Student: Which surface of the target, small ribosomal subunit protein uS17, does this nanobody cover?
Target: MTDKIRTLQGRVISDKMDKSITVAIERKVKHPIYGKIIKRTTKLHVHDENNECKAGDLVEIRECRPLSKTKSWTLVAVVEKA
Starting nanobody: QVQLVESGGGSVQAGGSLRLSCAASGYTSSINAMGWFRQAPGKEREGVAALLRYNGRAYYADSVKGRFTVSLDNAKNTVYLQMNSLKPEDTALYYCAAKKRASLNLQRPSYVDYWGQGTQVTVSA

Here is the predicted structure of the unmutated complex.
């Protein structure tokens, strides 16, 4: 029923590039063979237009139209600062 | 330029409710996020609640979740803060905030573009 844009939460691991951050997204998934819960981490390049984020921040991000070949995510909120 | 005018502050007993209003005027088409910060004497200004104009998605400080509700009337360019179950710890000067960028940062007030003058909220035990 919902048509809301999905957001993800993750930790900023790099804020060294202008208007860009790298965010680590951690998920717990069930192992397809053994059934155990395992952790998977994905790193995403995220647009931060105003350079608001610092490494270590917990942020919320959303998918957006591609801003570059590697950047199709943008900042929604800084949830916790480092 | 944008002007923000708060109203609705006052004194109330613990457990009570207040509703703050903030009317924006001027070049309001430039505003994409609005919200509320507060500052108690001797403390840093902290984010309370904010929302994004384009979809109404709201964010709250942990200390106010479940008690406060932020809302926006786009036709009136007015943001509201409904404060329920007030505690003495909520006593502060409450500032309306507005931002050109459509991202929320309750953790870092330095990225707010426009501030109101503030309205006092006092909660007695």
């Amino acid at each position: 029923m919902t048509d809301k844009i999905r957001t993800l939460q993750g930790r900023v691991i790099s804020d060294k590039m202008d208007k860009s951050i790298t965010v680590a997204i951690e998920r717990k998934v069930k192992h397809p063979i053994y059934g155990k819960i395992i952790k998977r981490t994905t790193k995403l390049h995220v647009h931060d237009e105003n350079n608001e984020c610092k490494a270590g921040d917990l942020v919320e991000i959303r998918e957006c139209r591609p801003l570059s070949k590697t950047k199709s995510w943008t900042l929604v909120a800084v949830v916790e600062k480092a | 330029q944008v002007q923000l005018v708060e109203s609705g502050g006052g004194s109330v007993q613990a457990g009570g409710s207040l509703r703050l209003s903030c009317a924006a005027s001027g070049y309001t088409s430039s505003i994409n996020a609005m919200g509320w910060f507060r500052q108690a004497p001797g403390k840093e200004r902290e984010g309370v609640a904010a929302l994004l104009r384009y979809n109404g998605r709201a964010y709250y400080a942990d200390s106010v979740k479940g008690r406060f509700t932020v809302s926006l009337d786009n036709a009136k360019n007015t943001v509201y803060l409904q404060m329920n179950s007030l505690k003495p710890e909520d006593t502060a000067l409450y500032y309306c905030a507005a931002k050109k960028r459509a991202s929320l940062n309750l953790q870092r007030p330095s990225y707010v573009d426009y501030w109101g003058q503030g309205t006092q909220v006092t909660v007695s035990a």

Tutor: It covers strands carrying the target's Glu60 and Leu75 to Glu80, the loop from Glu49 to Lys54, and part of the N-terminus. Numbering is sequential along each chain, rather than by an antibody scheme. All structures here are computed, so every effect on binding is a prediction, not a measurement.

Student: What does the nanobody swap L104V do?

Tutor: It is predicted to boost binding, and becomes the reference, our best design so far. This CDR3 position keeps its backbone hydrogen bonds to the target's Val76 and Val78, though leucine's contact with Ala77 goes. Valine favors extended backbones, which may suit this strand-like pairing.

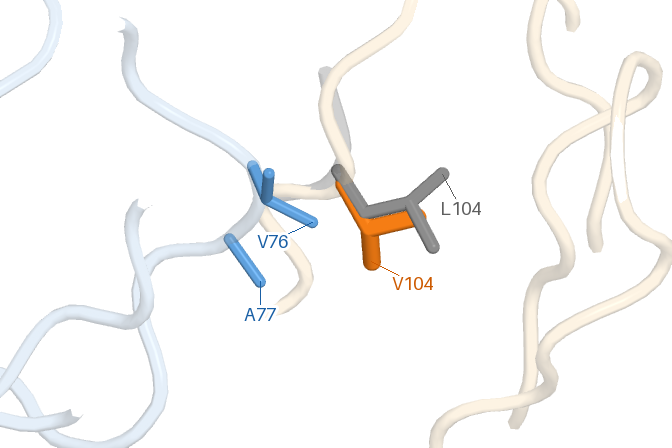
L104V beside target Val76 and Ala77, with the old side chain gray, the new one orange and target residues blue. Here and below, any dashes link polar atoms that lie close in one sampled model; a bond that most other predictions lack is treated as absent in the text.

Student: And Q107D/R108Q, also in CDR3?

Tutor: That design is predicted to bind far worse, with no reliable pose. In the reference, Gln107 lies against the target's Val78, Glu80 and Lys81, while Arg108 forms a salt bridge with its Asp57. Shifting charge toward negative beside these acids probably hurts, but the swaps cannot be separated.

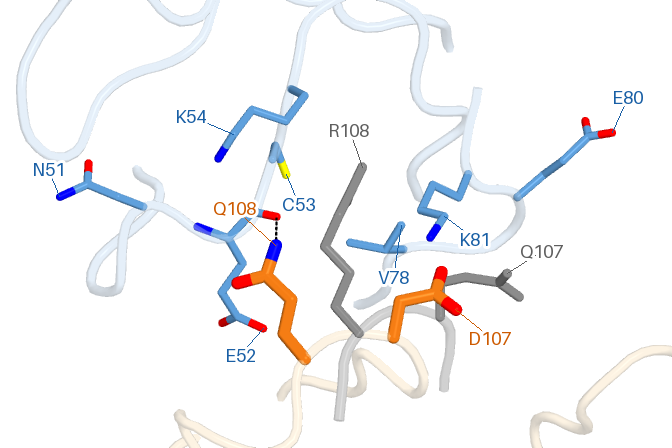
Q107D/R108Q near target Glu52, Lys54, Val78, Glu80 and Lys81.

Student: What about N55D in CDR2?

Tutor: It is expected to enhance affinity and joins the reference. Asn55 has no steady contact, whereas aspartate hydrogen-bonds with the target's Lys4 and Ile5, perhaps attracted by the lysine's charge. The binder's Arg57 also trades its salt bridge to Glu60 for a bond to the Ile5 backbone.

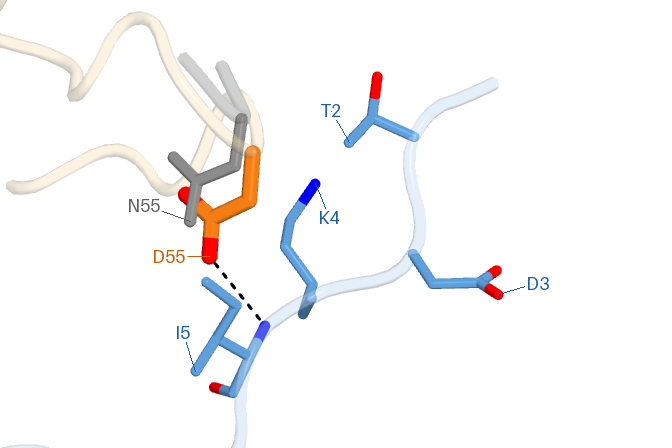
N55D beside target Asp3, Lys4 and Ile5.

Student: How does D55N/K99G fare?

Tutor: It is predicted to diminish binding sharply. Position 55 lets go of the N-terminus, and glycine removes the salt bridge from CDR3's Lys99 to the target's Glu52. The binder's Arg101 pairs with Glu52 instead, apparently without making up for the losses.

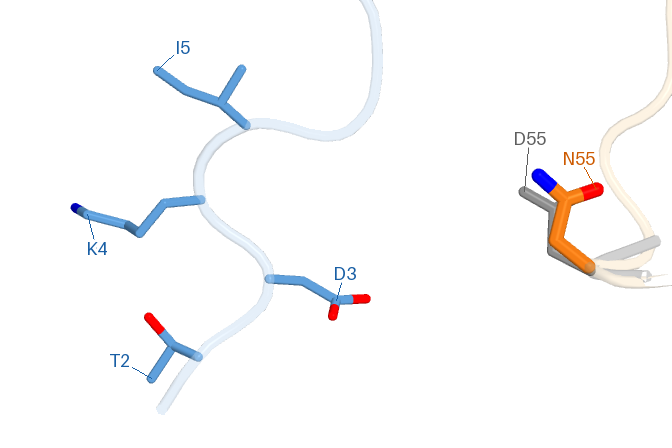
D55N beside target Asp3, Lys4 and Ile5.

Student: What happens with S103R in CDR3?

Tutor: Affinity is expected to fall steeply. Serine hydrogen-bonds to the target's Glu52 and touches Leu75. Arginine makes salt bridges with Asp48 and Glu52, while the binder's Arg108 loses contact with Lys54. Those contacts hardly explain the drop, though arginine may be too bulky here.

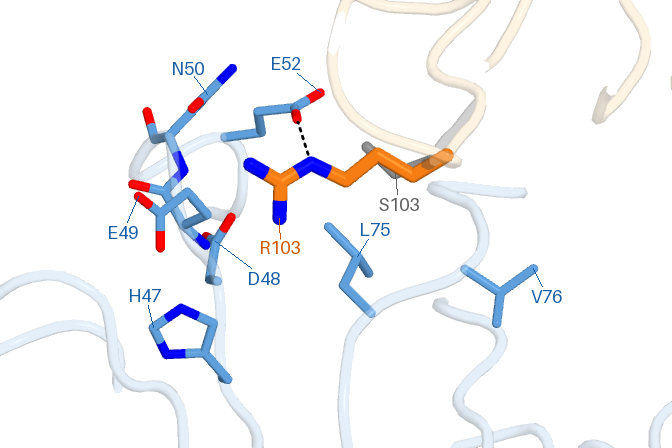
S103R among target Asp48, Glu52, Leu75 and Val76.

Student: And R101L/S103V?

Tutor: The pair is predicted to be helpful, and both enter the reference. Leu101 gives up arginine's salt bridge to the target's Glu49 but rests against Glu49 and Asn50. Val103 loses serine's hydrogen bond and stays on Leu75. Nonpolar packing may be worth more than those polar links, although neither swap can take the credit alone.

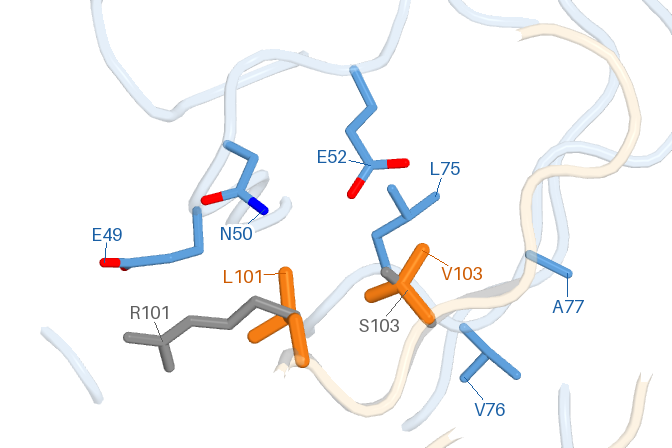
R101L/S103V near target Glu49, Asn50, Glu52 and Leu75.

Student: What comes of Y59W/Y111N?

Tutor: It is predicted to be very harmful, and its placement is uncertain. In the reference, CDR2's Tyr59 hydrogen-bonds to the target's Glu60 and touches Ala77, while CDR3's Tyr111 covers Asn50 to Glu52. Either change could be responsible.

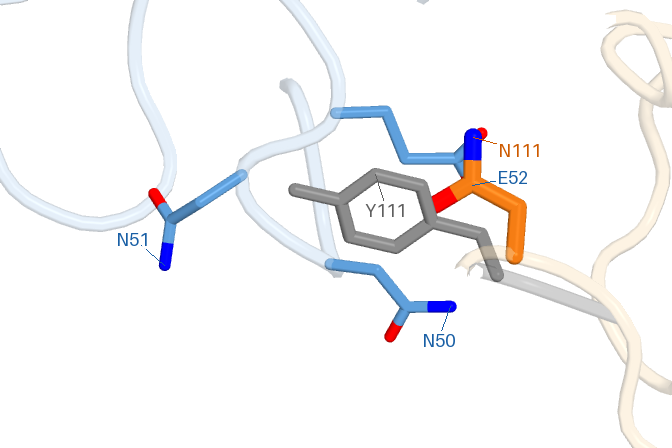
Y111N laid onto the reference pose, beside target Asn50, Asn51 and Glu52.

Student: How about A102M/R108Y?

Tutor: This design is predicted to bind much worse, without a trustworthy pose. The binder's Ala102 only grazes the target's Leu75 and Val76, so methionine might crowd them. Tyrosine at 108 cannot reproduce the salt bridge to Asp57. The blame remains unassigned.

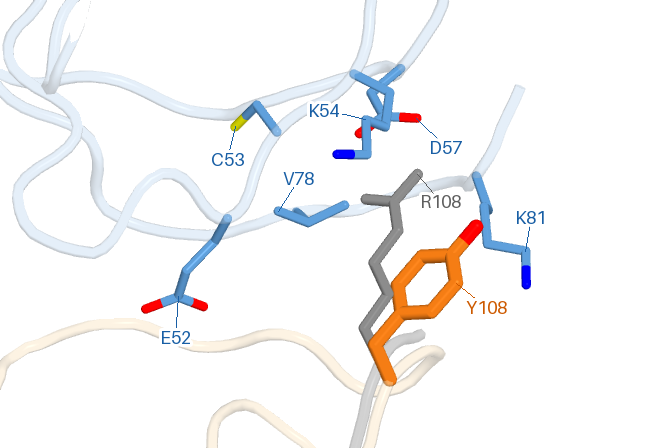
R108Y laid onto the reference pose, near target Glu52, Lys54, Asp57 and Lys81.

Student: What does Y59W do alone?

Tutor: It is expected to reduce affinity greatly, again leaving the pose in doubt. Tryptophan is larger and lacks tyrosine's hydroxyl, so it probably cannot keep the same fit against the target's Glu60 and Ala77. This swap could account for the drop with Y59W/Y111N by itself.

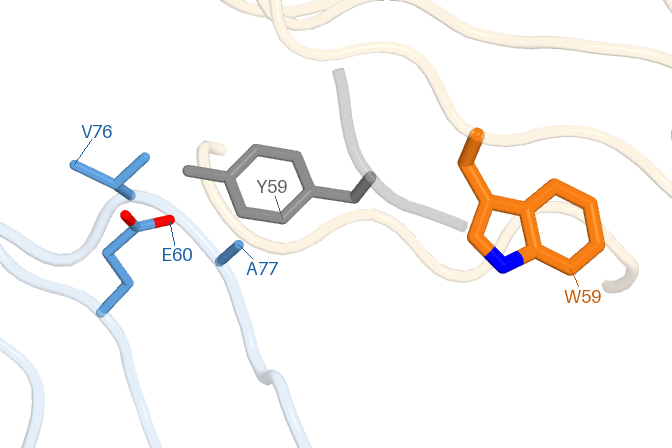
Y59W beside target Glu60, Val76 and Ala77.

Student: And V103F?

Tutor: It is predicted to diminish binding severely. Valine touches only the target's Leu75, while phenylalanine also reaches Glu52 and Val76 to Val78. However, the binder's Arg108 and Tyr111 lose their hydrogen bonds to the backbone of Glu52 and Asn51. As with arginine, a large side chain here seems to disturb its neighbors.

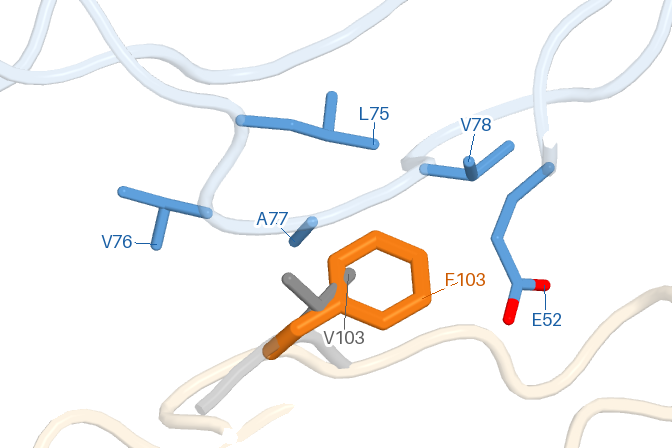
V103F among target Glu52, Leu75, Val76, Ala77 and Val78.

Student: What is the effect of N105M in CDR3?

Tutor: A large loss of affinity is expected. Asn105 hydrogen-bonds to the target's Glu52 and sits against Val78, but methionine holds neither contact. The binder's Gln107 and Tyr111 also slip from Glu80 and Asn51, suggesting that the small amide helps seat the loop.

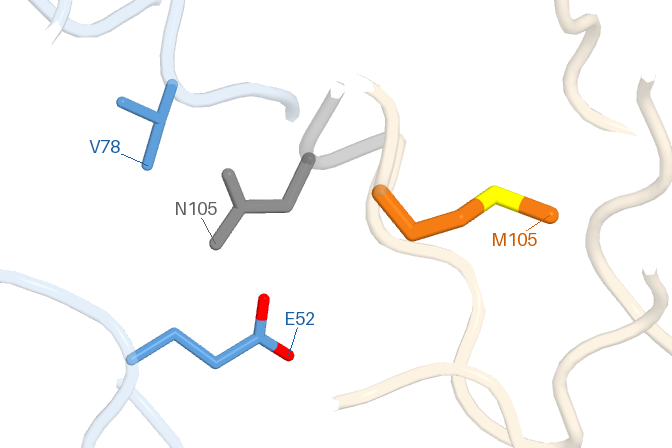
N105M near target Glu52 and Val78.

Student: How does R57K/V104H turn out?

Tutor: It is predicted to bind far worse, and no dependable pose emerges. In the reference, Arg57 meets the target's Lys4 and Ile5, and Val104 pairs with the Val76 and Val78 backbone. Lysine at least keeps the charge, whereas histidine's ring might upset that pairing, but this design cannot distinguish them.

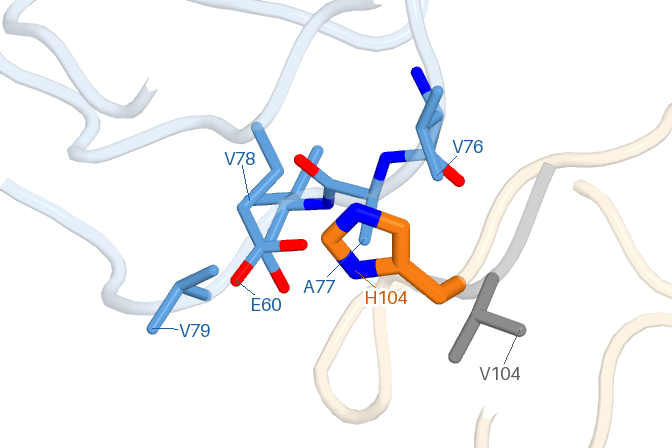
V104H laid onto the reference pose, near target Glu60, Val76, Ala77 and Val78.

Student: What about Y111D?

Tutor: The swap is predicted to be highly harmful, with the binder's position unresolved. Tyrosine lies across the target's Asn50 to Glu52 and hydrogen-bonds to the Asn51 backbone. Aspartate removes that broad ring and would bring negative charge near Glu52, both plausible costs.

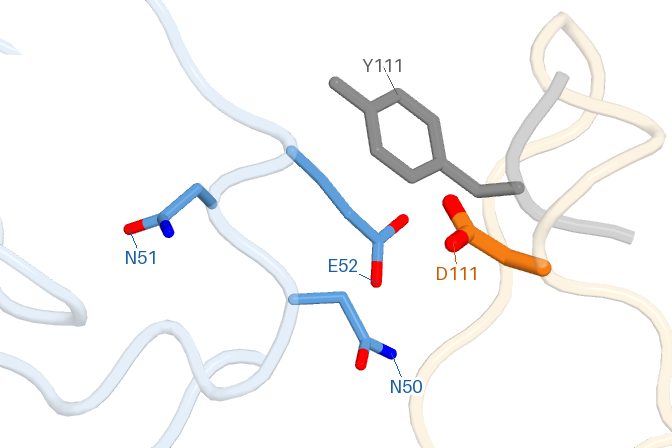
Y111D beside target Asn50, Asn51 and Glu52.

Student: And D55N on its own?

Tutor: It is predicted to bind worse. The binder's residues 55 and 57 both release the target's Lys4 and Ile5, and Arg57 returns to Glu60. The loss is smaller than with D55N/K99G, hinting that Lys99 matters too, although the reference differs between those comparisons.

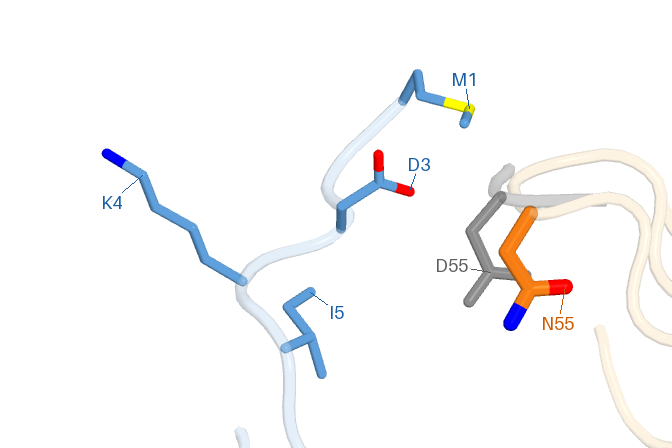
D55N near target Met1, Asp3, Lys4 and Ile5.

Student: What does L101M change?

Tutor: It is predicted to be harmless but no improvement, so leucine stays. Methionine keeps the contact with the target's Glu49 and drops the one with Asn50. Either nonpolar chain seems adequate.

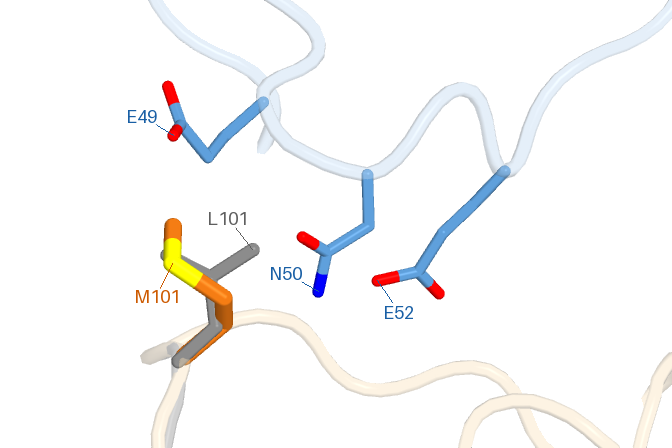
L101M near target Glu49, Asn50 and Glu52.

Student: And R57T?

Tutor: Affinity is expected to stay about the same, and the reference keeps arginine. Threonine loses the hydrogen bond to the target's Ile5 and merely brushes Lys4. Those contacts thus look dispensable, which points suspicion at histidine in R57K/V104H.

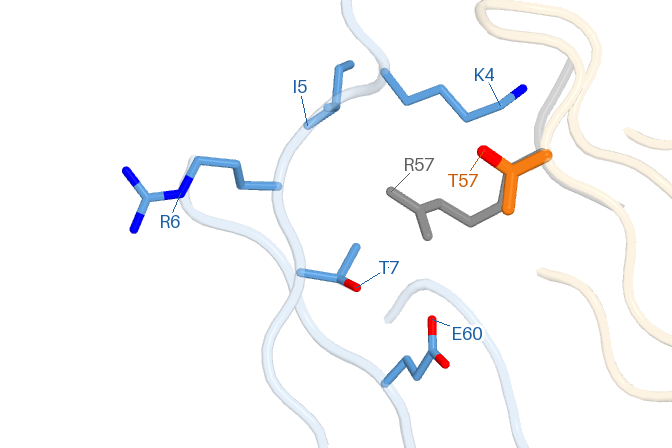
R57T near target Lys4, Ile5, Thr7 and Glu60.

Student: Which design is best overall?

Tutor: The one carrying N55D/R101L/S103V/L104V, which has a confidently modeled interface and is predicted to bind far better than the starting nanobody.
Its sequence: QVQLVESGGGSVQAGGSLRLSCAASGYTSSINAMGWFRQAPGKEREGVAALLRYDGRAYYADSVKGRFTVSLDNAKNTVYLQMNSLKPEDTALYYCAAKKLAVVNLQRPSYVDYWGQGTQVTVSA

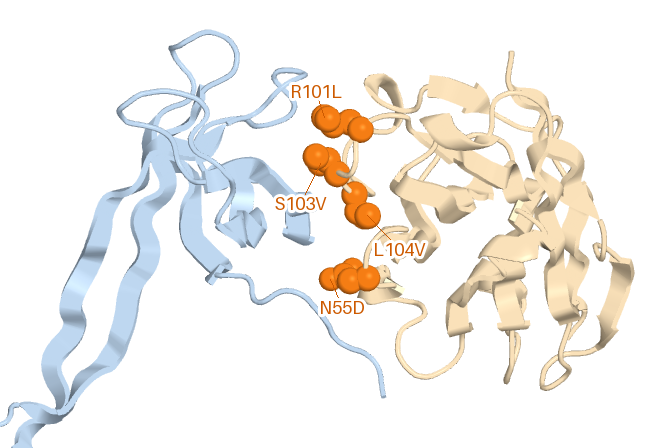
The final complex, with the target pale blue, the binder pale orange and side chains that differ from the start as orange spheres.

Student: So what does this target want from a binder?

Tutor: The predictions favor a CDR3 that pairs with the backbone of the target's Val76 and Val78 through a compact valine at 104, with a small residue at 103 against Leu75. Around the target's Glu52, they favor the binder's Asn105 as a hydrogen-bonding amide, Tyr111 as an aromatic cover and probably Lys99 as a countercharge. The binder's Gln107 and Arg108 look worth keeping, though neither is changed alone.

In CDR2, they favor tyrosine at 59 facing the target's Glu60, and aspartate at 55 facing Lys4 and Ile5. There is some freedom at 57, and 101 accepts leucine or methionine. They argue against bulk at 103, tryptophan at 59, methionine at 105 and an acid at 111. Extra contacts or salt bridges are no guarantee of better predicted binding, especially when neighboring contacts are lost.